The surface covered by the binder spans several helices and adjoining loops of the target, an HTH cro/C1-type domain-containing protein from Salinarimonas. The binder is an antibody Fv. Every complex described here is modeled, and every binding outcome is a prediction from those models, not a measurement.

Target sequence: MTLKELLGSNVRAARNARGWSQALLAEKAGMAVNSVGRMERGEMGLSFKRIDAVANALDVEPAALFAVEPPVTPTPEKARLLHRIQVLLHRMSEEELLRLMRVVKAVET

Starting design: VH: EVQLVESGGGLVQPDGSLRLSCAVSGYSSISRSHYNWIRQAPGKGLEWVASVSRNGNTNYNPSVKGRITISRDDSKNTFYLQMNSLRAEDTAVYYCARGIRFPWGIPFDVWGQGTLVTVSS VL: DIQLTQSPSSLSASVGDRVTITCRASQSLRSGRFNYLNWYQQKPGKAPKLLIYAASALQSGVPSRFSGSGSGTDFTLTISSLQPEDFATYYCQQTLGSLLTFGQGTKVEIK

Modelled complex:
Amino acid sequence: MTLKELLGSNVRAARNARGWSQALLAEKAGMAVNSVGRMERGEMGLSFKRIDAVANALDVEPAALFAVEPPVTPTPEKARLLHRIQVLLHRMSEEELLRLMRVVKAVET
Amino acid sequence: EVQLVESGGGLVQPDGSLRLSCAVSGYSSISRSHYNWIRQAPGKGLEWVASVSRNGNTNYNPSVKGRITISRDDSKNTFYLQMNSLRAEDTAVYYCARGIRFPWGIPFDVWGQGTLVTVSS
Amino acid sequence: DIQLTQSPSSLSASVGDRVTITCRASQSLRSGRFNYLNWYQQKPGKAPKLLIYAASALQSGVPSRFSGSGSGTDFTLTISSLQPEDFATYYCQQTLGSLLTFGQGTKVEIK
């Protein structure tokens, strides 16, 4: 996930949590509505001045707009399984890990 | 390490006034956080009372509408709860708490020890 | 107003038991990919302590036997193996919008 994608995702989440349209955020942040839409989709970045304006409009600390998603806490059973898998993976070569990753992605689809 | 310490609680008569203070330490400035007051009547659960945001916006529980004011003084690293027209139902332990507004909400990660307000009949 | 209803109101359990506490919201707490629900522990005479935020994220310094799950209107706090120090009252809290409502609490007593 790129930094622009992270910023856009967090702004969209904060805006939605307040029940605001993109147009309302644009008005409060002094931005064009299309620019808000593009920024939220990760298609454009913002200057530091614009980041501050968006953060102030949303009443969010500017640094929080770059916060990583909280990790999902696994069940104790899943945590033990993940640990066992991790031990097995440490024994694999880089080539074997790359093959495994392709298989895992194919199963997830 | 951020610490919060409440003060100003005590015994007060009905219709009286009281100002609670929350002193914030461990920061260079308190302007970066959202601050909250939460109260707990004896034997009862937690009730959010008021908040003041990093940019000064205030929100209040409707149950205290018009009687209670939250404010902050960043130069003193302190925020306040001014309570007027006090009633018996305002008897509670009052906690101050810090939250940071994240895209996923406002967790209250630091709390003070609480200060008791008793409104005598 | 978003009301939060916890269940049960109280419970008694033995050390080592798996304990489950639920919180039901009167309307969805999901917005985008996030659920706006926190869990707190309060021991007698002490201030509340944050355990779980964003429905499922474990606060730093909280034992891994605590976990949160759920989405939308139904949320669960689980203690996988109850310890004597887990005797406390537990509260859920929502932070969607401008009102920051708490559940009524669930008292956990150790047999």

Residues are numbered sequentially along each chain, not by an antibody scheme. Each variant is made from the running best and compared with it. The first running best is the starting design, which has no reliable placement on the target.

## Variant 1: CDR-L1

What does light-chain R33→Y do?

Prediction: The replacement is computed to be unfavorable. A positive charge gives way to an aromatic ring, but neither design docks convincingly, so contacts cannot explain the result. The starting design stays.

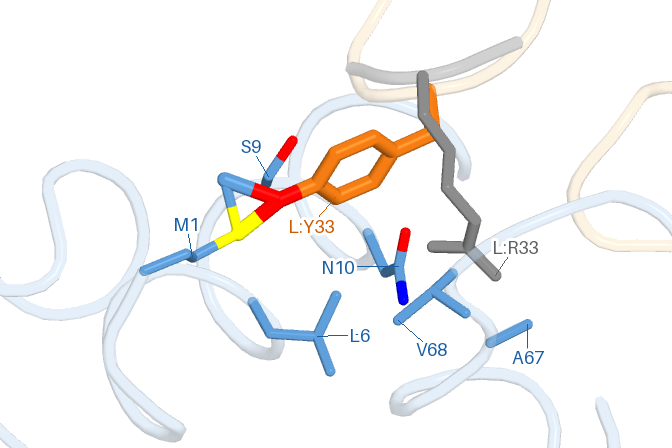
Light-chain R33→Y is overlaid near target S9, N10, A67 and V68, with the old side chain gray, the new one orange and target residues blue. Here and below, any dashes link polar atoms that lie close in one sampled model; the text follows the consensus of the predictions, so the two can differ.

## Variant 2: CDR-H3

How do heavy-chain I100→T and R101→L fare together?

Prediction: The calculation disfavors the pair, and it is dropped. One position becomes polar and the other hydrophobic, but the placement remains uncertain and neither can be singled out.

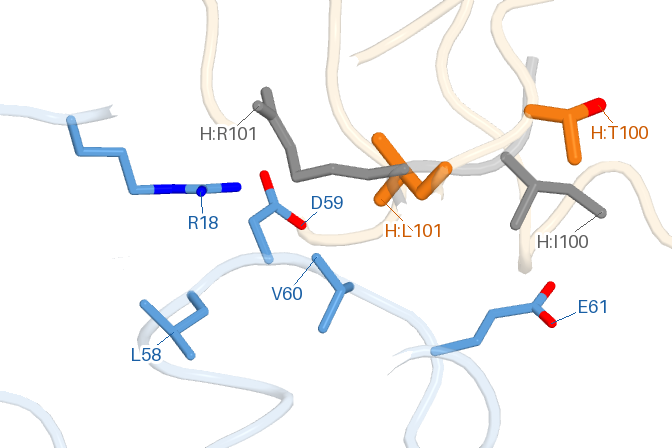
Heavy-chain I100→T and R101→L appear with target R18 and L58 through E61.

## Variant 3: CDR-H1, H3 and L3

What follows from heavy-chain R32→K and W104→Y with light-chain G97→I?

Prediction: The set is predicted to be deleterious. There is still no dependable interface from which to infer a cause, and the starting design remains the running best.

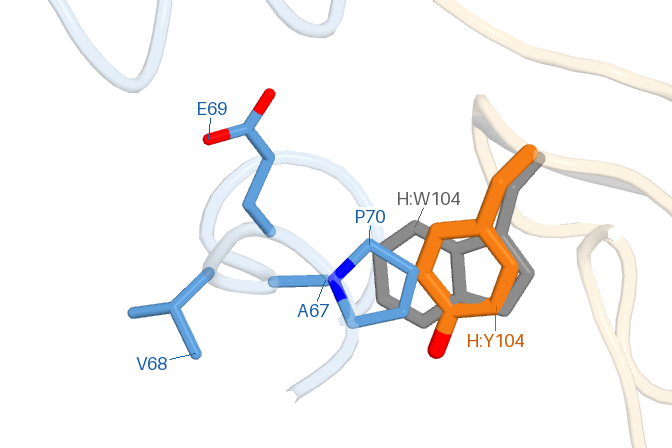
Heavy-chain W104→Y is shown beside target A67 through P70.

## Variant 4: CDR-H3 and L1

What about heavy-chain F102→D with light-chain G32→E and Y36→F?

Prediction: This combination is favored by the calculation and becomes the running best. The binder now has a well-defined placement. Light-chain E32 rests against target S9, R12 and A13 and forms a salt bridge with R12, while light-chain F36 covers target A13 and A17. Heavy-chain D102 only grazes target R18 and V60.

A charge pair beside a nonpolar contact plausibly anchors CDR-L1, but the replacements arrive together, so none earns the credit alone.

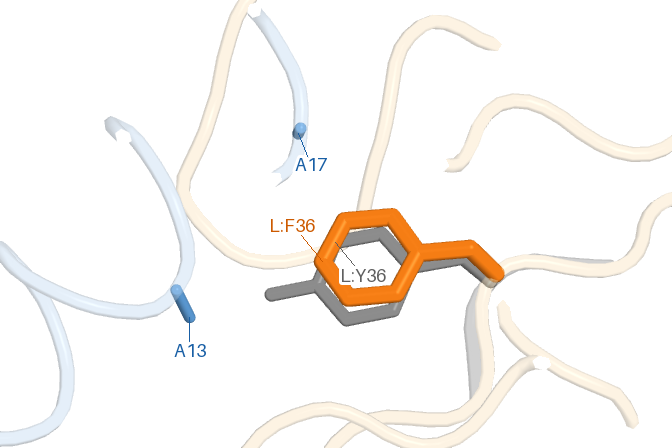
Light-chain Y36→F is overlaid beside target A13 and A17.

## Variant 5: CDR-H2 and L1

What happens with heavy-chain N55→R and light-chain R33→S?

Prediction: The pair is computed to be strongly unfavorable and is discarded. In the running best, heavy-chain N55 hydrogen-bonds to target D59 and the backbone of target N56. Light-chain R33 hydrogen-bonds to target S9, N10 and the backbone of A67 and V68, and lies against E69.

The variant has no reliable placement. Serine is probably too short to span arginine's partners, and arginine may fit poorly in asparagine's place; either or both could be responsible.

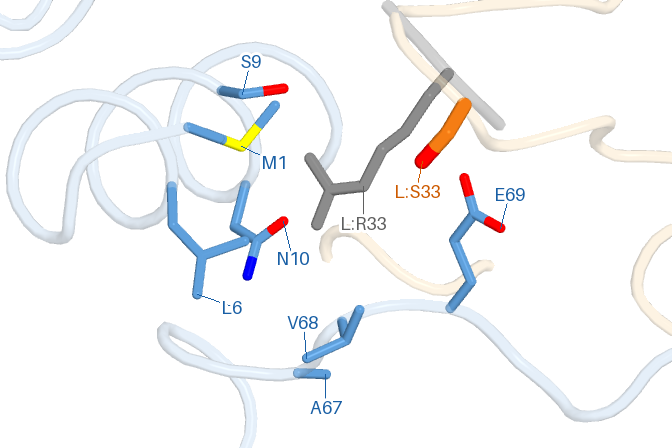
Light-chain R33→S is overlaid near target S9, N10 and A67 through E69.

## Variant 6: CDR-L3

How does light-chain S98→N compare?

Prediction: It is predicted to be neutral and is not kept. Serine only brushes target R18 and G19, and asparagine makes no lasting contact, so there may be little to lose. Heavy-chain R54 also gives up contacts with target D59, at no evident net cost.

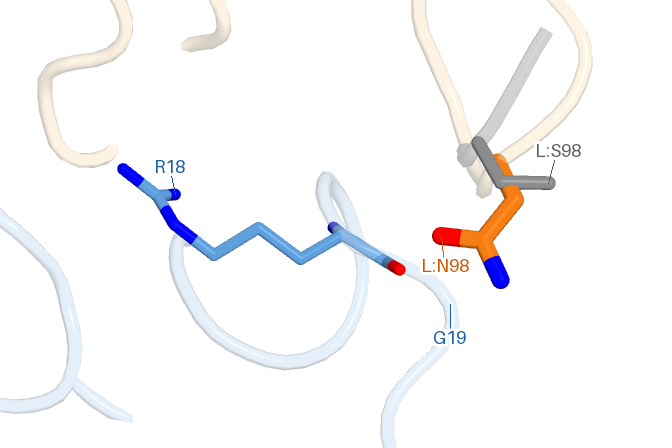
Light-chain S98→N appears with target R18 and G19.

## Variant 7: CDR-H2

What is the effect of heavy-chain N59→D?

Prediction: The replacement is predicted to be beneficial and is carried forward. Neither side chain contacts the target consistently in this comparison. Elsewhere, heavy-chain R101 settles against target V60, and light-chain G97 gains a backbone-to-backbone hydrogen bond with target A17, while heavy-chain S53, R54 and N55 lose contacts with target D59. The new negative charge may attract target R18, though these contacts do not establish the cause.

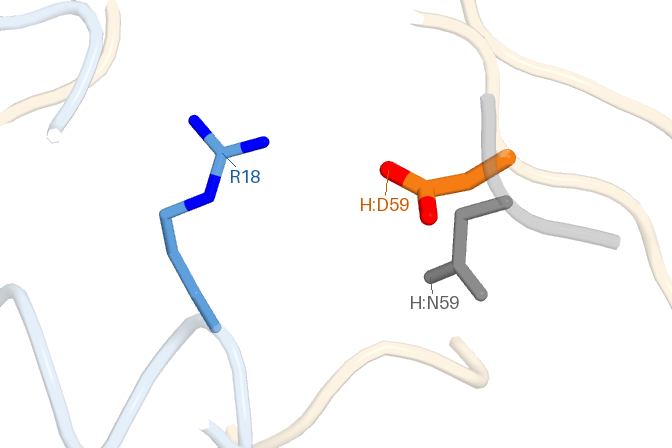
Heavy-chain N59→D is drawn with target R18.

## Variant 8: CDR-H3

What comes of heavy-chain W104→M?

Prediction: The calculation strongly disfavors it, so tryptophan stays. The ring lies against target A67, P70 and P71, whereas methionine merely skims target N10 and A64. The binder shifts, and heavy-chain R101 loses its packing against target R18 and D59.

A new hydrogen bond from heavy-chain S53 to target D59 and a salt bridge from heavy-chain D102 to target R18 do not compensate. The target's prolines seem to need a broad, flat partner, which flexible methionine cannot provide.

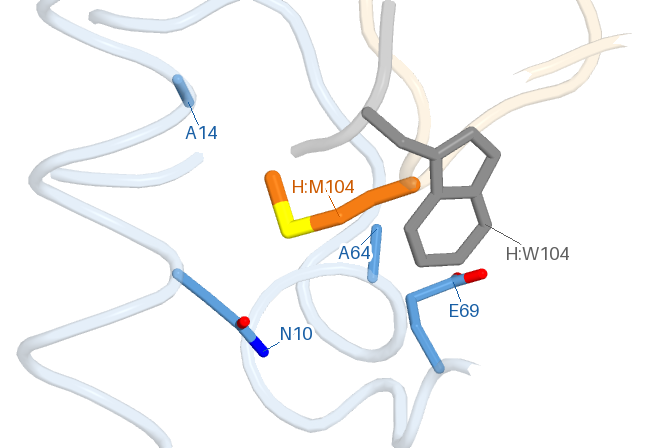
Heavy-chain W104→M is overlaid near target N10, A14, A64 and E69.

## Variant 9: CDR-H2 and L2

Where do heavy-chain S53→A and light-chain L58→F leave the design?

Prediction: Together they are computed to be neutral, and neither is retained. Alanine sits against target D59 as serine does. Leucine's backbone hydrogen bond to target T73 gives way to a glancing contact from phenylalanine, and heavy-chain R54 loses packing against target D59. These differences may be minor or may offset each other.

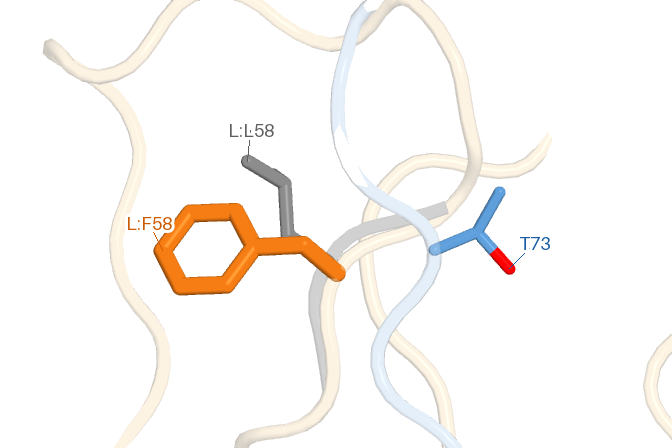
Light-chain L58→F is shown beside target T73.

## Variant 10: CDR-L3

How does the design respond to light-chain G97→Y?

Prediction: This replacement is predicted to be highly deleterious, and glycine stays. Its backbone hydrogen-bonds to the backbone of target A17; with tyrosine, the binder no longer docks reliably. Such a close approach probably leaves no room for a large ring, or depends on a backbone shape that glycine adopts easily.

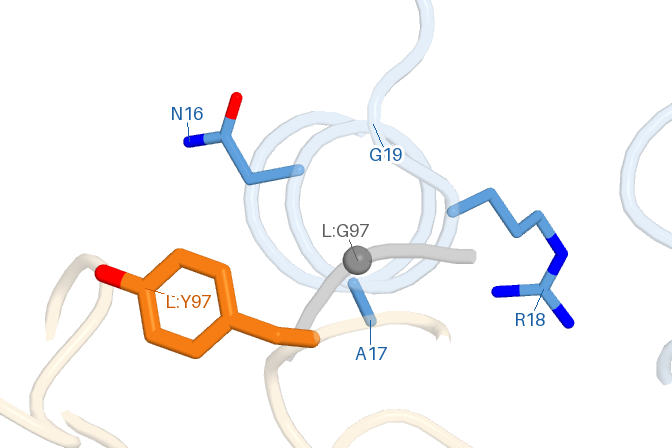
Light-chain G97→Y appears with target N16 through G19.

## Variant 11: CDR-L1

What does light-chain E32→I do?

Prediction: It is computed to be strongly unfavorable, leaving the running best unchanged. Glutamate hydrogen-bonds to target S9, pairs with R12 and lies against A13. Isoleucine can supply neither polar interaction, and the placement becomes uncertain. This single replacement suggests that the glutamate matters in its own right.

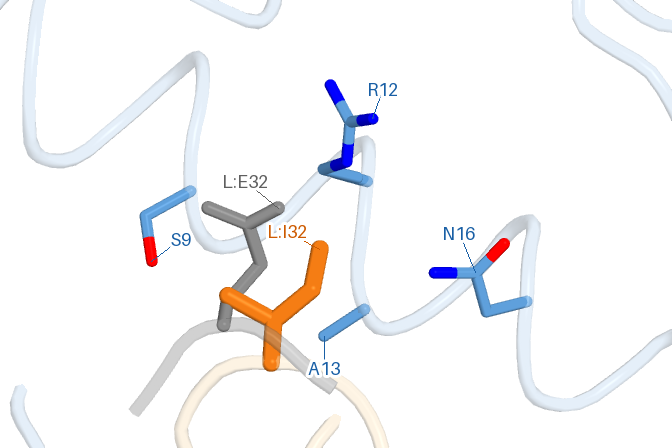
Light-chain E32→I is drawn with target S9, R12, A13 and N16.

## Variant 12: CDR-H1

How does heavy-chain H34→D fare?

Prediction: The calculation favors it, and it joins the running best. Histidine makes marginal contact with target D59; aspartate lightly meets both D59 and R18, a mixed setting for a negative charge. Heavy-chain S53 and N55 gain hydrogen bonds to target D59, so the benefit may come indirectly, through better seating of CDR-H2.

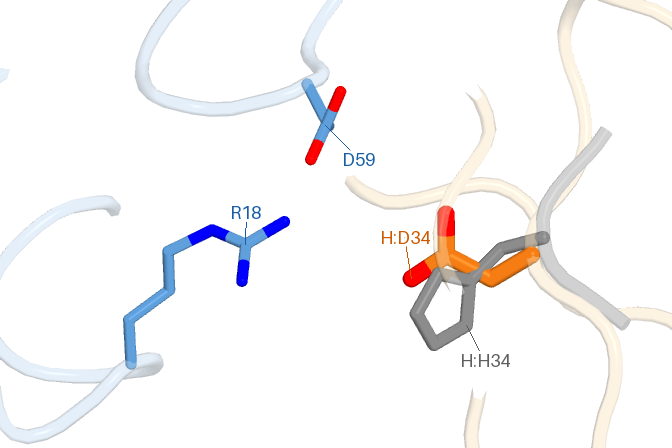
Heavy-chain H34→D is shown with target R18 and D59.

## Variant 13: CDR-L3

What follows from light-chain S98→G?

Prediction: Glycine is predicted to be beneficial and is kept. Where serine grazes target A17, R18 and G19, glycine forms a backbone-to-backbone hydrogen bond with A17. Light-chain G97 gains a similar bond with target N16, although target D59 loses a salt bridge with heavy-chain R54 and a bond to the backbone of heavy-chain N55.

Since asparagine is neutral here, the gain plausibly reflects glycine's small size and flexibility, which could let the loop approach more closely.

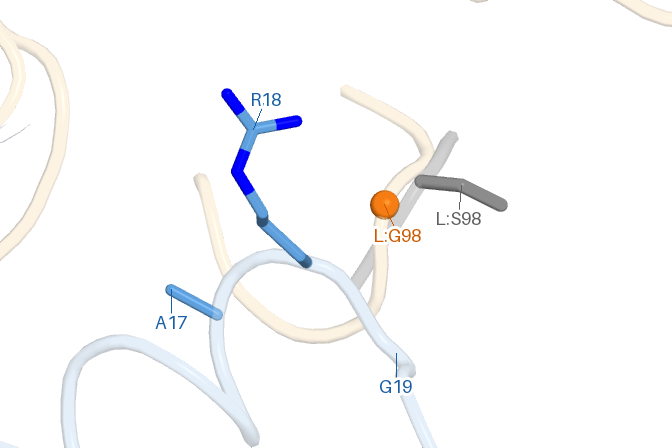
Light-chain S98→G appears beside target A17, R18 and G19.

## Variant 14: CDR-H1

What is the effect of heavy-chain Y35→L?

Prediction: The calculation neither favors nor disfavors it, and tyrosine stays. Neither residue holds a persistent contact with the target, which probably explains the indifference.

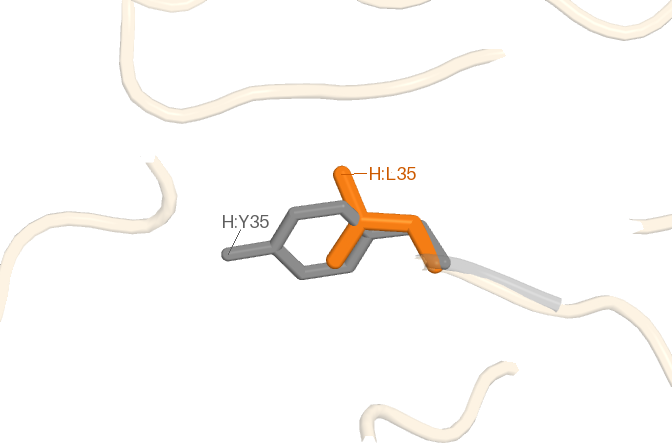
Heavy-chain Y35→L is shown with no target residue close enough to draw.

## Variant 15: CDR-H3 and L2

What happens with heavy-chain P107→R and light-chain S56→R?

Prediction: The pair is computed to be favorable and becomes the running best. Neither position engages the target consistently, before or after. Heavy-chain P103 gains packing against target L65, while light-chain Y53 loses packing against target P70. An indirect adjustment of CDR-H3 is possible, but the contacts neither explain the gain nor assign it to one replacement.

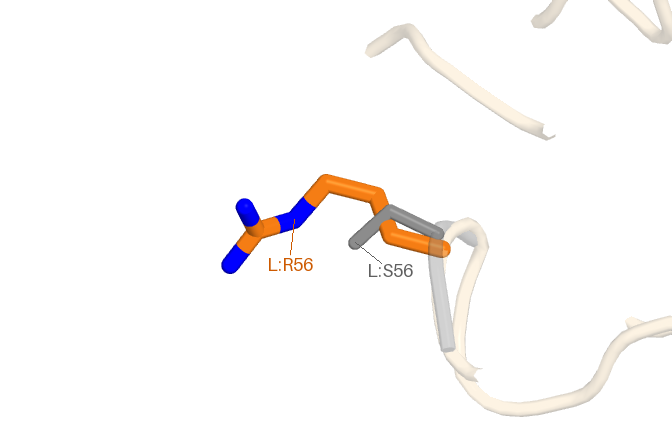
Light-chain S56→R is shown with no target residue within drawing range.

## The resulting design

Variant 15 is the overall best, with a confidently modeled interface and a large predicted improvement over the start. It carries heavy-chain H34→D, N59→D, F102→D and P107→R, and light-chain G32→E, Y36→F, S56→R and S98→G.

Final design: VH: EVQLVESGGGLVQPDGSLRLSCAVSGYSSISRSDYNWIRQAPGKGLEWVASVSRNGNTDYNPSVKGRITISRDDSKNTFYLQMNSLRAEDTAVYYCARGIRDPWGIRFDVWGQGTLVTVSS VL: DIQLTQSPSSLSASVGDRVTITCRASQSLRSERFNFLNWYQQKPGKAPKLLIYAARALQSGVPSRFSGSGSGTDFTLTISSLQPEDFATYYCQQTLGGLLTFGQGTKVEIK

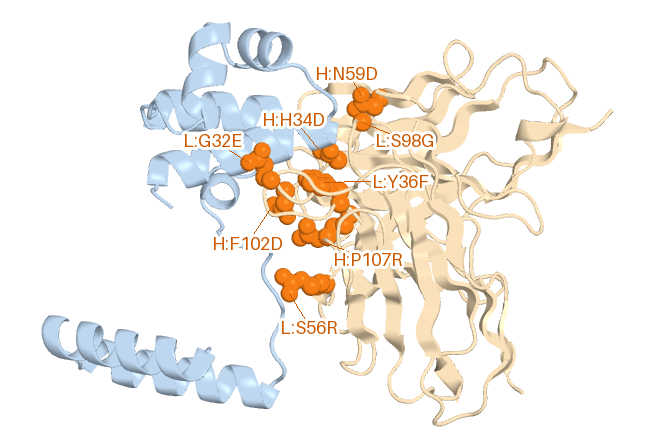
The whole final complex has the target in pale blue and the binder in pale orange, with side chains that differ from the start as orange spheres.

## What this target wants

Along the target helix from S9 to A17, the predictions favor an acidic light-chain E32 facing target R12, and aromatic light-chain F34 and F36 over target A13. Light-chain R33 offers a long hydrogen-bond donor linking this helix to the target backbone at A67 and V68. At the helix's end, glycines at light-chain 97 and 98 allow backbone bonds to target N16 and A17.

On the heavy-chain side, the predictions favor the broad ring of W104 against target A67, P70 and P71. In the final model, small polar heavy-chain S53 and N55 bond to target D59, heavy-chain R32 and R54 pair with target E61, and heavy-chain D59 now forms a salt bridge with target R18. Not all of these contacts are tested separately.

The calculations argue most strongly against a hydrophobic residue in place of light-chain E32, bulk at light-chain G97, loss of the heavy-chain W104 ring, and disrupting the hydrogen bonds of heavy-chain N55 and light-chain R33 together.